Q: The target is a molybdopterin-binding oxidoreductase from Cyanophyceae.

Target sequence: MTLSVTPKHRKLPTQATGAKIFHWVNIIDPSKYRLVVDGEVNNPLSLSIAEIQALPMTEMIIRHVCVEGWAAIVQWGGVRLQEIVALVKPQNNVKYVYFQSADGYYSSWDIASALHPQTLLAYQKNGETLPKENGAPLRLASPIKLGYKQSKWITQITLVSNLFPLKGYWEDQGYEWFAGL

Starting minibinder: EEYMKRGKELEKRTVDIMKRSGEFSAEDMREFAEIYDELDDIFEEYKDKMNEKQIKFYKMALNALYRIIVP

Computed backbone of the complex, before any changes:
């Protein structure tokens, strides 16, 4: 049971339109979900949501800035990313963690931030199953990174010693978005 | 191709807001939501005229902005 603190906030204009249904075309079926954790590791894994949920659970409250100056106070529940990283036995030279999402979004973090005790792979929001619109079945939640780095709908985590040429959607897609269309 | 010119302008505006330091303010979040709404309006109006690359541009932009706006 989770004590929920749901702040007042106005409904976001974009949430009232049909556009979000269009951009959510690939709903992840939790019964078929696999999280792939690979890269420069000695024990790569493919984990079901049930296997992730069997690991020690951590709950954490994060304050998110919302449209119109409101704050959403959310209790995220999940497994610390450091628990998953420990299982895959990273090689000593790993410096970066690459995250990929079901819709093609990607981002990367430094290893120190990824291993920070406040970095969760969340599967619960306010004591209930993570909703689809918030990134079900699994997302990053962390108070140490801006929201766009807290990837939703994560399907693959890759540990690397050298950052890929593609560093993150906004870092890379900004100029590619600008140049390629 | 007015919609591609406008889409690229909205891209630039998004990047400019993101380059501001620190956390996104409530005003920044409102600006992101306004950009999202305009991109969505354009996409819904013109998607039948778009080629595959133009559709990819709009879908990715919308999905990336959604991640900023919705916790």
């Amino acid at each position: 049971m989770t004590l929920s603190v749901t702040p007042k906030h106005r409904k976001l204009p974009t949430q009232a339109t049909g556009a979000k249904i269009f951009h959510w075309v690939n709903i992840i079926d939790p019964s078929k979900y696999r999280l792939v954790v690979d890269g420069e590791v000695n024990n790569p894994l493919s984990l079901s949501i049930a296997e992730i949920q069997a690991l020690p659970m951590t709950e954490m409250i994060i304050r998110h800035v919302c449209v119109e100056g409101w704050a959403a106070i959310v209790q995220w529940g999940g497994v610390r990313l450091q628990e998953i990283v420990a299982l895959v036995k990273p090689q000593n030279n790993v410096k970066y963690v690459y995250f990929q999402s079901a819709d093609g979004y990607y981002s990367s973090w430094d290893i120190a931030s990824a291993l920070h005790p406040q970095t969760l792979l969340a599967y619960q929001k306010n004591g209930e199953t993570l909703p689809k619109e918030n990134g079900a079945p699994l997302r990053l939640a962390s108070p140490i990174k801006l929201g766009y780095k807290q990837s939703k709908w994560i399907t693959q985590i890759t540990l690397v010693s050298n950052l890929f040429p593609l560093k993150g959607y906004w870092e890379d897609q900004g100029y590619e978005w600008f140049a390629g269309l | 191709e007015e919609y591609m010119k406008r889409g690229k302008e909205l891209e630039k505006r998004t990047v400019d807001i993101m380059k501001r330091s620190g956390e996104f303010s409530a005003e920044d979040m409102r600006e992101f939501a306004e950009i999202y709404d305009e991109l969505d309006d354009i996409f819904e109006e013109y998607k039948d005229k778009m080629n595959e690359k133009q559709i990819k541009f709009y879908k990715m932009a919308l999905n990336a902005l959604y991640r900023i706006i919705v916790p």

A: All structures and binding effects here are computed, not measured.

Q: What does the binder substitution E11L do in the first round?

A: Predicted affinity rises, and E11L is kept. This helix 1 position trades contact with target W177 for W170, which binder V15 now touches too. Leucine probably suits that aromatic surface better than charged glutamate.

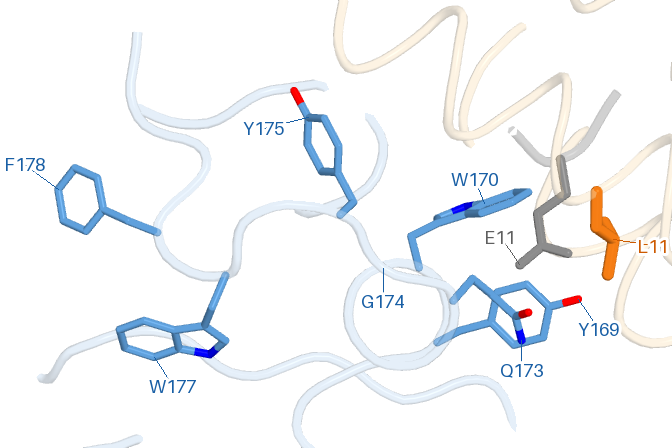
E11L near target W170 and W177, with the old side chain gray, the new one orange and target residues blue. Each close-up shows one of several predicted models, with close polar atoms joined by dashes; the text goes by what most predictions agree on, which may be fewer bonds.

Q: What about adding M29Y and R67H?

A: Predicted affinity rises sharply, and both join the running best. In helix 2, Y29 retains contact with target V67 and adds V65. In helix 3, H67 gives up arginine's hydrogen bond to target S101 and salt bridge to D103. It instead hydrogen-bonds to target D103 and the K152 backbone, nestling among Y105, S151 and W153. Both rings may fit better, but their contributions cannot be separated.

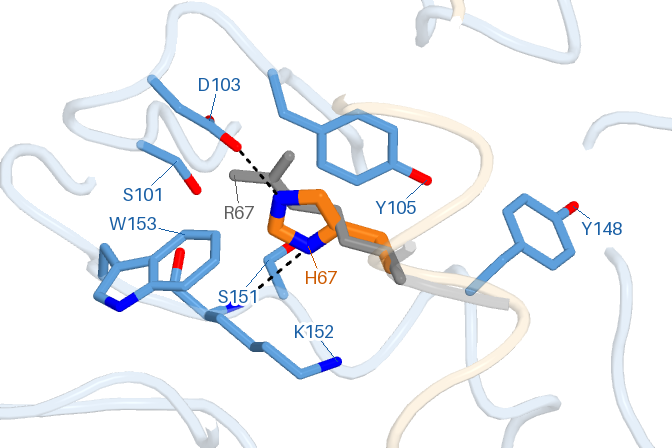
R67H with target D103, Y105, K152 and W153.

Q: And K19I?

A: Predicted affinity holds level, so K19 stays. Isoleucine in this helix 1 position still touches target Y175 but loses the hydrogen bond to the G174 backbone, suggesting that bond matters little.

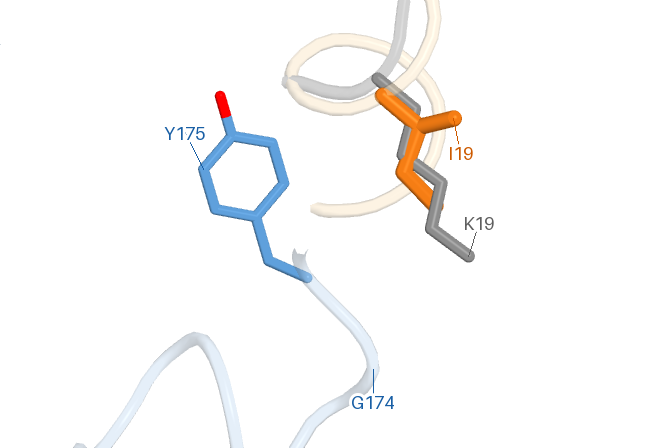
K19I beside target G174 and Y175.

Q: How does M60F fare?

A: Predicted affinity falls steeply. In helix 3, methionine lies against target G104 and Y169, whereas phenylalanine only grazes D103 and Y169. Binder N63 also loses its hydrogen bond to the target D103 backbone. A rigid ring may fit poorly where a flexible chain settles.

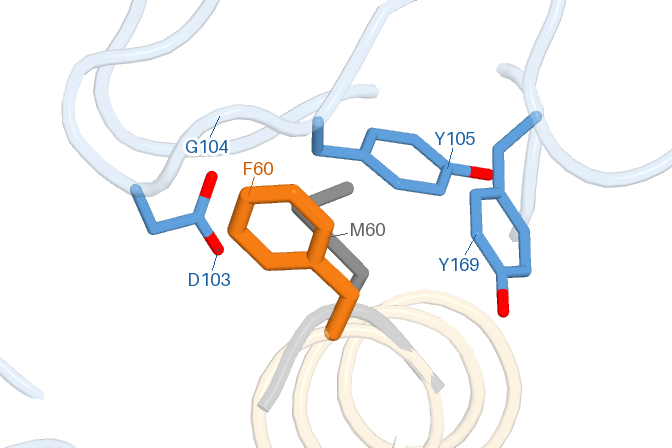
M60F with target D103, G104 and Y169.

Q: What happens with K19R?

A: Predicted affinity is about the same, and K19 remains. Arginine merely brushes target G174, Y175 and F178, again suggesting that lysine's hydrogen bond is dispensable.

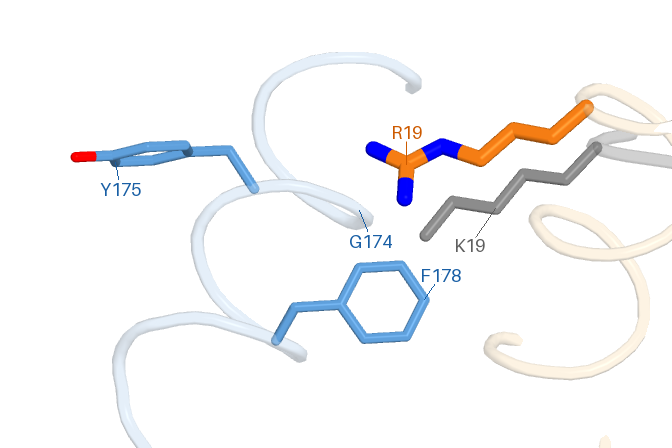
K19R near target G174, Y175 and F178.

Q: And E45Y?

A: It leaves predicted affinity essentially unchanged and is not kept. This helix 2 glutamate has no lasting target contact. Tyrosine reaches target T6, while binder N63 loses contact with target W24.

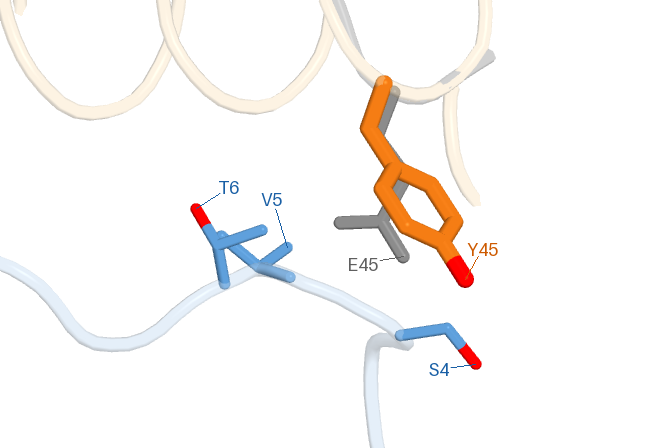
E45Y beside target S4, V5 and T6.

Q: What about a round pairing L11Q with A64G?

A: Predicted affinity falls. Glutamine replaces leucine's contact with target W170 with a hydrogen bond to Y169. In helix 3, glycine keeps a backbone hydrogen bond to target W170 but loses alanine's packing against Y105, Y169 and W170. Either loss of nonpolar contact could be responsible.

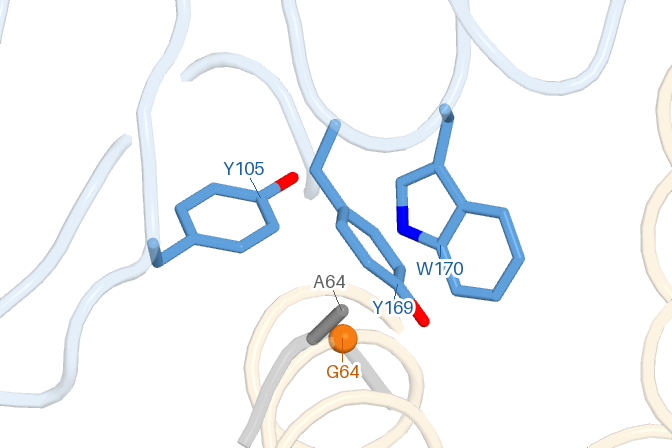
A64G with target Y105, Y169 and W170.

Q: What does I68K do?

A: Predicted affinity falls here too. Both side chains reach from helix 3 to target Y148 and W170, but lysine brings a charge to a patch that probably prefers hydrocarbon. Binder A64 also loses its backbone hydrogen bond to target W170.

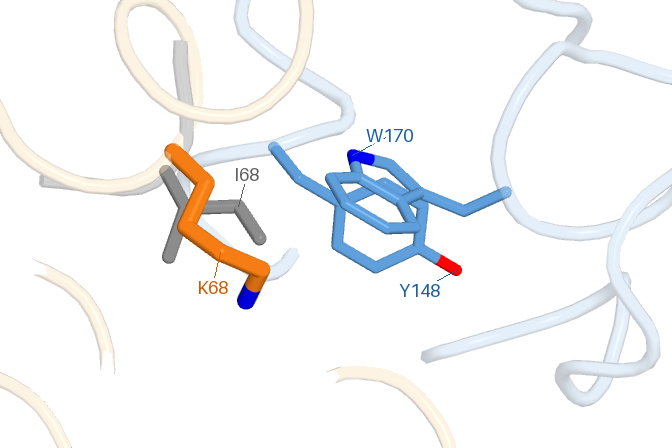
I68K beside target Y148 and W170.

Q: And E2D with E45F?

A: Predicted affinity hardly moves, so neither is retained. The pose shifts, but neither position 2 in helix 1 nor position 45 steadily contacts the target before or after.

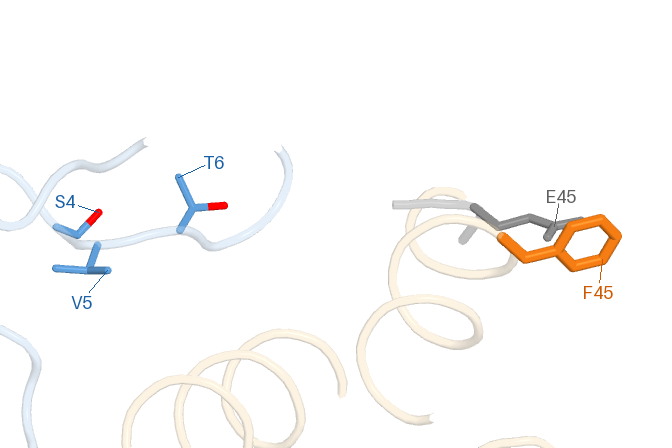
E45F near target S4, V5 and T6.

Q: How do N63Y and V70Y fare together?

A: Predicted affinity falls. In helix 3, Y63 still touches target W24 and D103 but loses asparagine's hydrogen bonds to them. In the terminal loop, Y70 gains contact with target I21, F22 and E133, while binder I68 parts from target Y148. The losses may outweigh the added contact, though neither substitution is isolated.

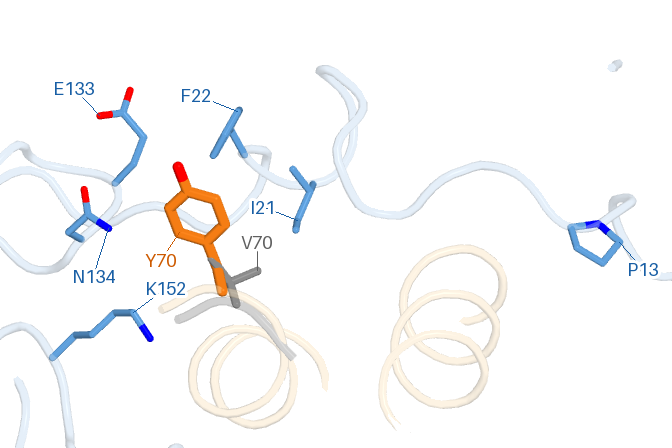
V70Y with target I21, F22, E133 and K152.

Q: What about H67S?

A: There is a large fall in predicted affinity. Serine only skims target K152, losing histidine's hydrogen bonds and its contacts with Y105, S151 and W153, and the pose shifts. It seems too small for this pocket.

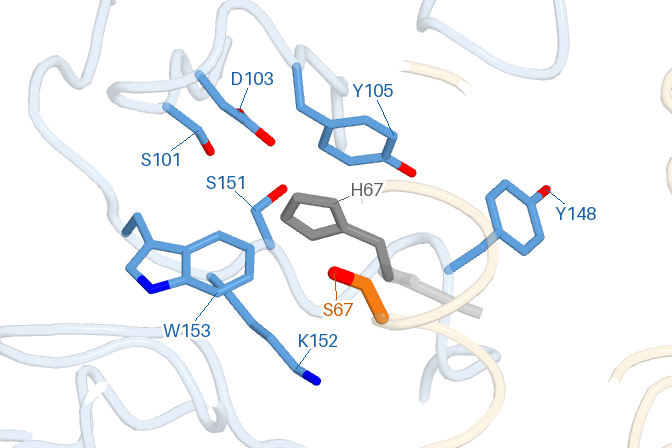
H67S with target D103, Y105, K152 and W153.

Q: And A64G alone?

A: Predicted affinity falls. The pose shifts, and packing against target Y105, Y169 and W170 again disappears. Alanine's methyl group appears useful, and glycine may also loosen the helix.

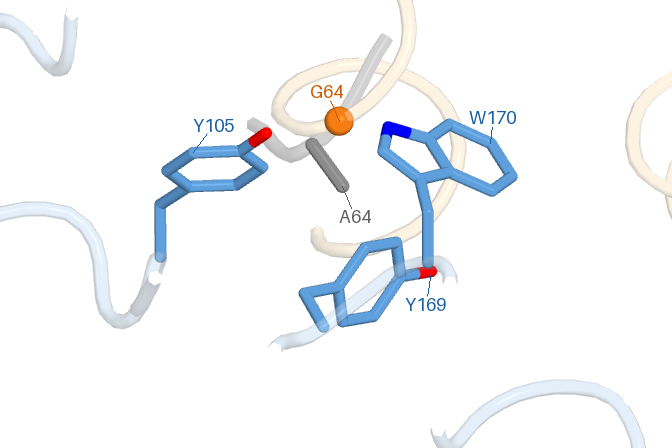
A64G beside target Y105, Y169 and W170.

Q: What comes of M18L with E44K?

A: Predicted affinity stays level, and the running best stands. In helix 1, leucine loses target Y175 but preserves contact with Y148 and W170, which may be enough. Position 44 in helix 2 has no stable target contact with either charge.

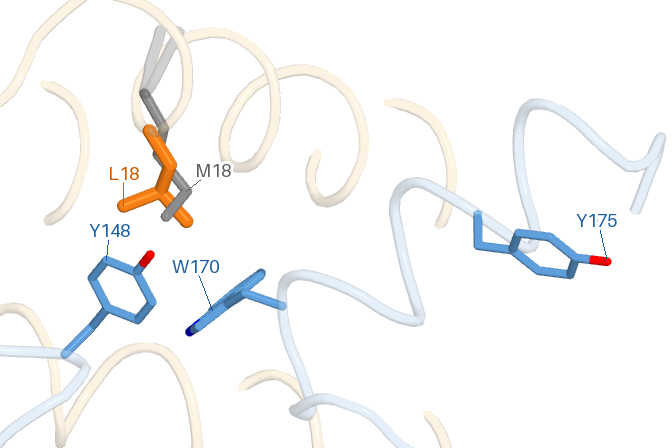
M18L with target Y148, W170 and Y175.

Q: And V15A with M60F?

A: Predicted affinity falls sharply. In helix 1, alanine exchanges valine's contacts with target W170, Q173, G174 and Y175 for F178. In the shifted pose, binder F60 meets target Y169, Q173 and W177 but not G104. M60F alone already does large harm, so the cost of V15A is unclear.

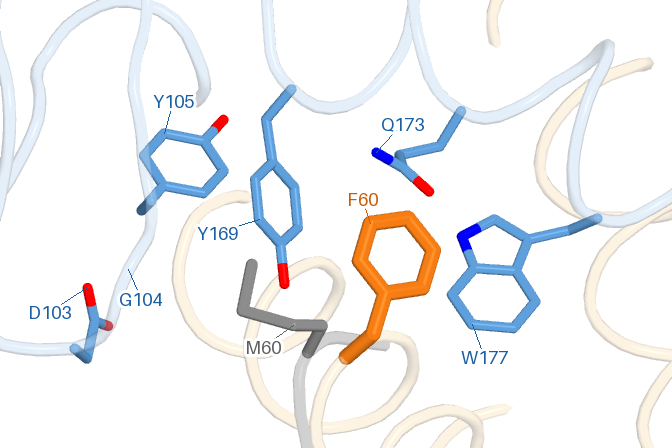
M60F near target G104, Y169, Q173 and W177.

Q: What about K59Y with A64G?

A: Predicted affinity rises, and both enter the running best. In helix 3, tyrosine keeps lysine's contact with target W24 and extends to nonpolar L3 and V5. The pose shifts, and binder Y36 engages target F22 and H23. Binder G64 again retains only its backbone hydrogen bond. Since A64G alone is unfavorable, K59Y probably supplies the gain.

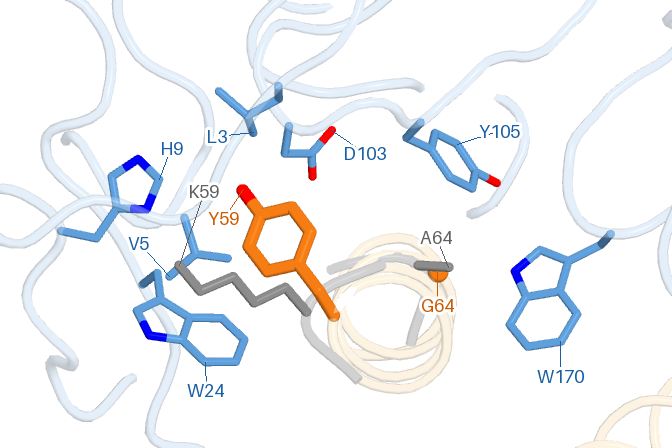
K59Y and A64G with target L3, V5, W24, Y105 and W170.

Q: How does H67F fare?

A: Predicted affinity falls a long way. The variant cannot be placed reliably, so its contacts are unknown. Phenylalanine cannot make histidine's hydrogen bonds to target D103 and the K152 backbone, suggesting that a ring alone is insufficient.

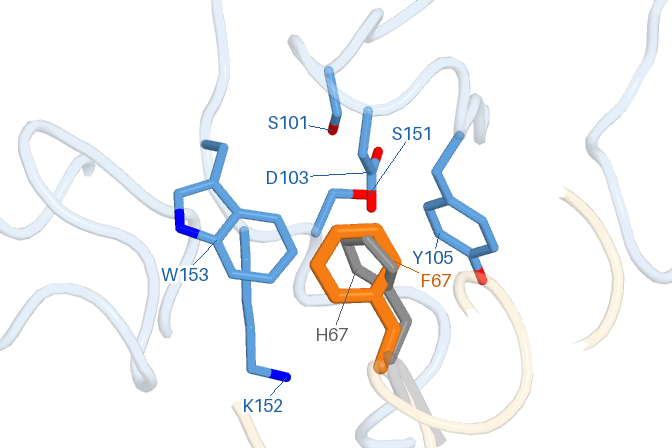
H67F overlaid on the earlier design's pose, with target D103, Y105, K152 and W153.

Q: And K12F?

A: Predicted affinity falls steeply. In helix 1, lysine rests against target W177, whereas phenylalanine finds no lasting partner and the pose shifts. Lysine's long, positively charged chain may suit the tryptophan ring, though that contact hardly explains so large a fall.

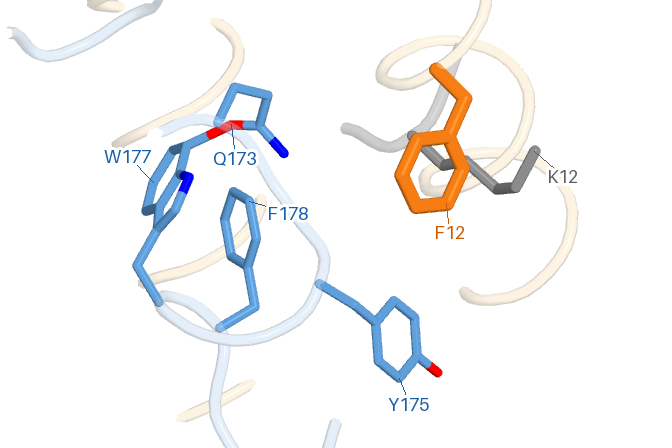
K12F near target Q173, Y175, W177 and F178.

Q: Which design is best overall?

A: The one carrying E11L, M29Y, K59Y, A64G and R67H, with a confidently modelled interface and predicted affinity far above the start.

Its sequence: EEYMKRGKELLKRTVDIMKRSGEFSAEDYREFAEIYDELDDIFEEYKDKMNEKQIKFYYMALNGLYHIIVP

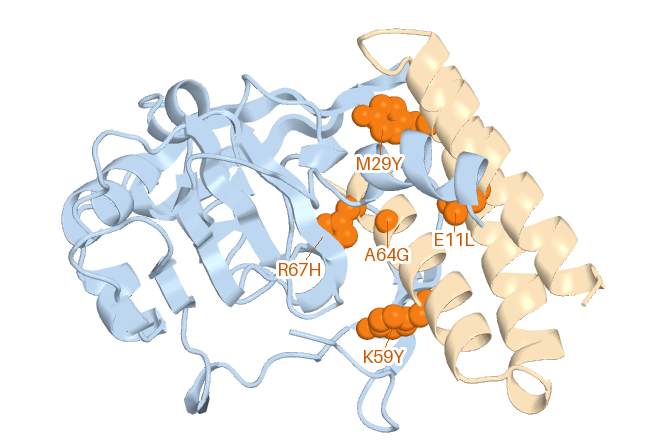
The final complex, with the target pale blue, the binder pale orange and side chains that differ from the start as orange spheres.

Q: What does this target want from a binder?

A: The predictions favor nonpolar side chains at binder positions 11, 15, 18 and 68, covering the aromatic patch around target Y148 and W170. They favor histidine at binder position 67, combining a ring with hydrogen bonds, and tyrosine at 59, reaching target L3, V5 and W24. The binder's flexible M60 and K12 also look worth preserving.

Support for binder V15, Y29, N63 and V70 comes only from paired substitutions, and G64 is probably tolerated rather than helpful. The changes tried at 2, 19, 44 and 45 offer no evident gain. The predictions argue against phenylalanine at 12, 60 or 67, serine at 67, lysine at 68, and glycine at 64 on its own.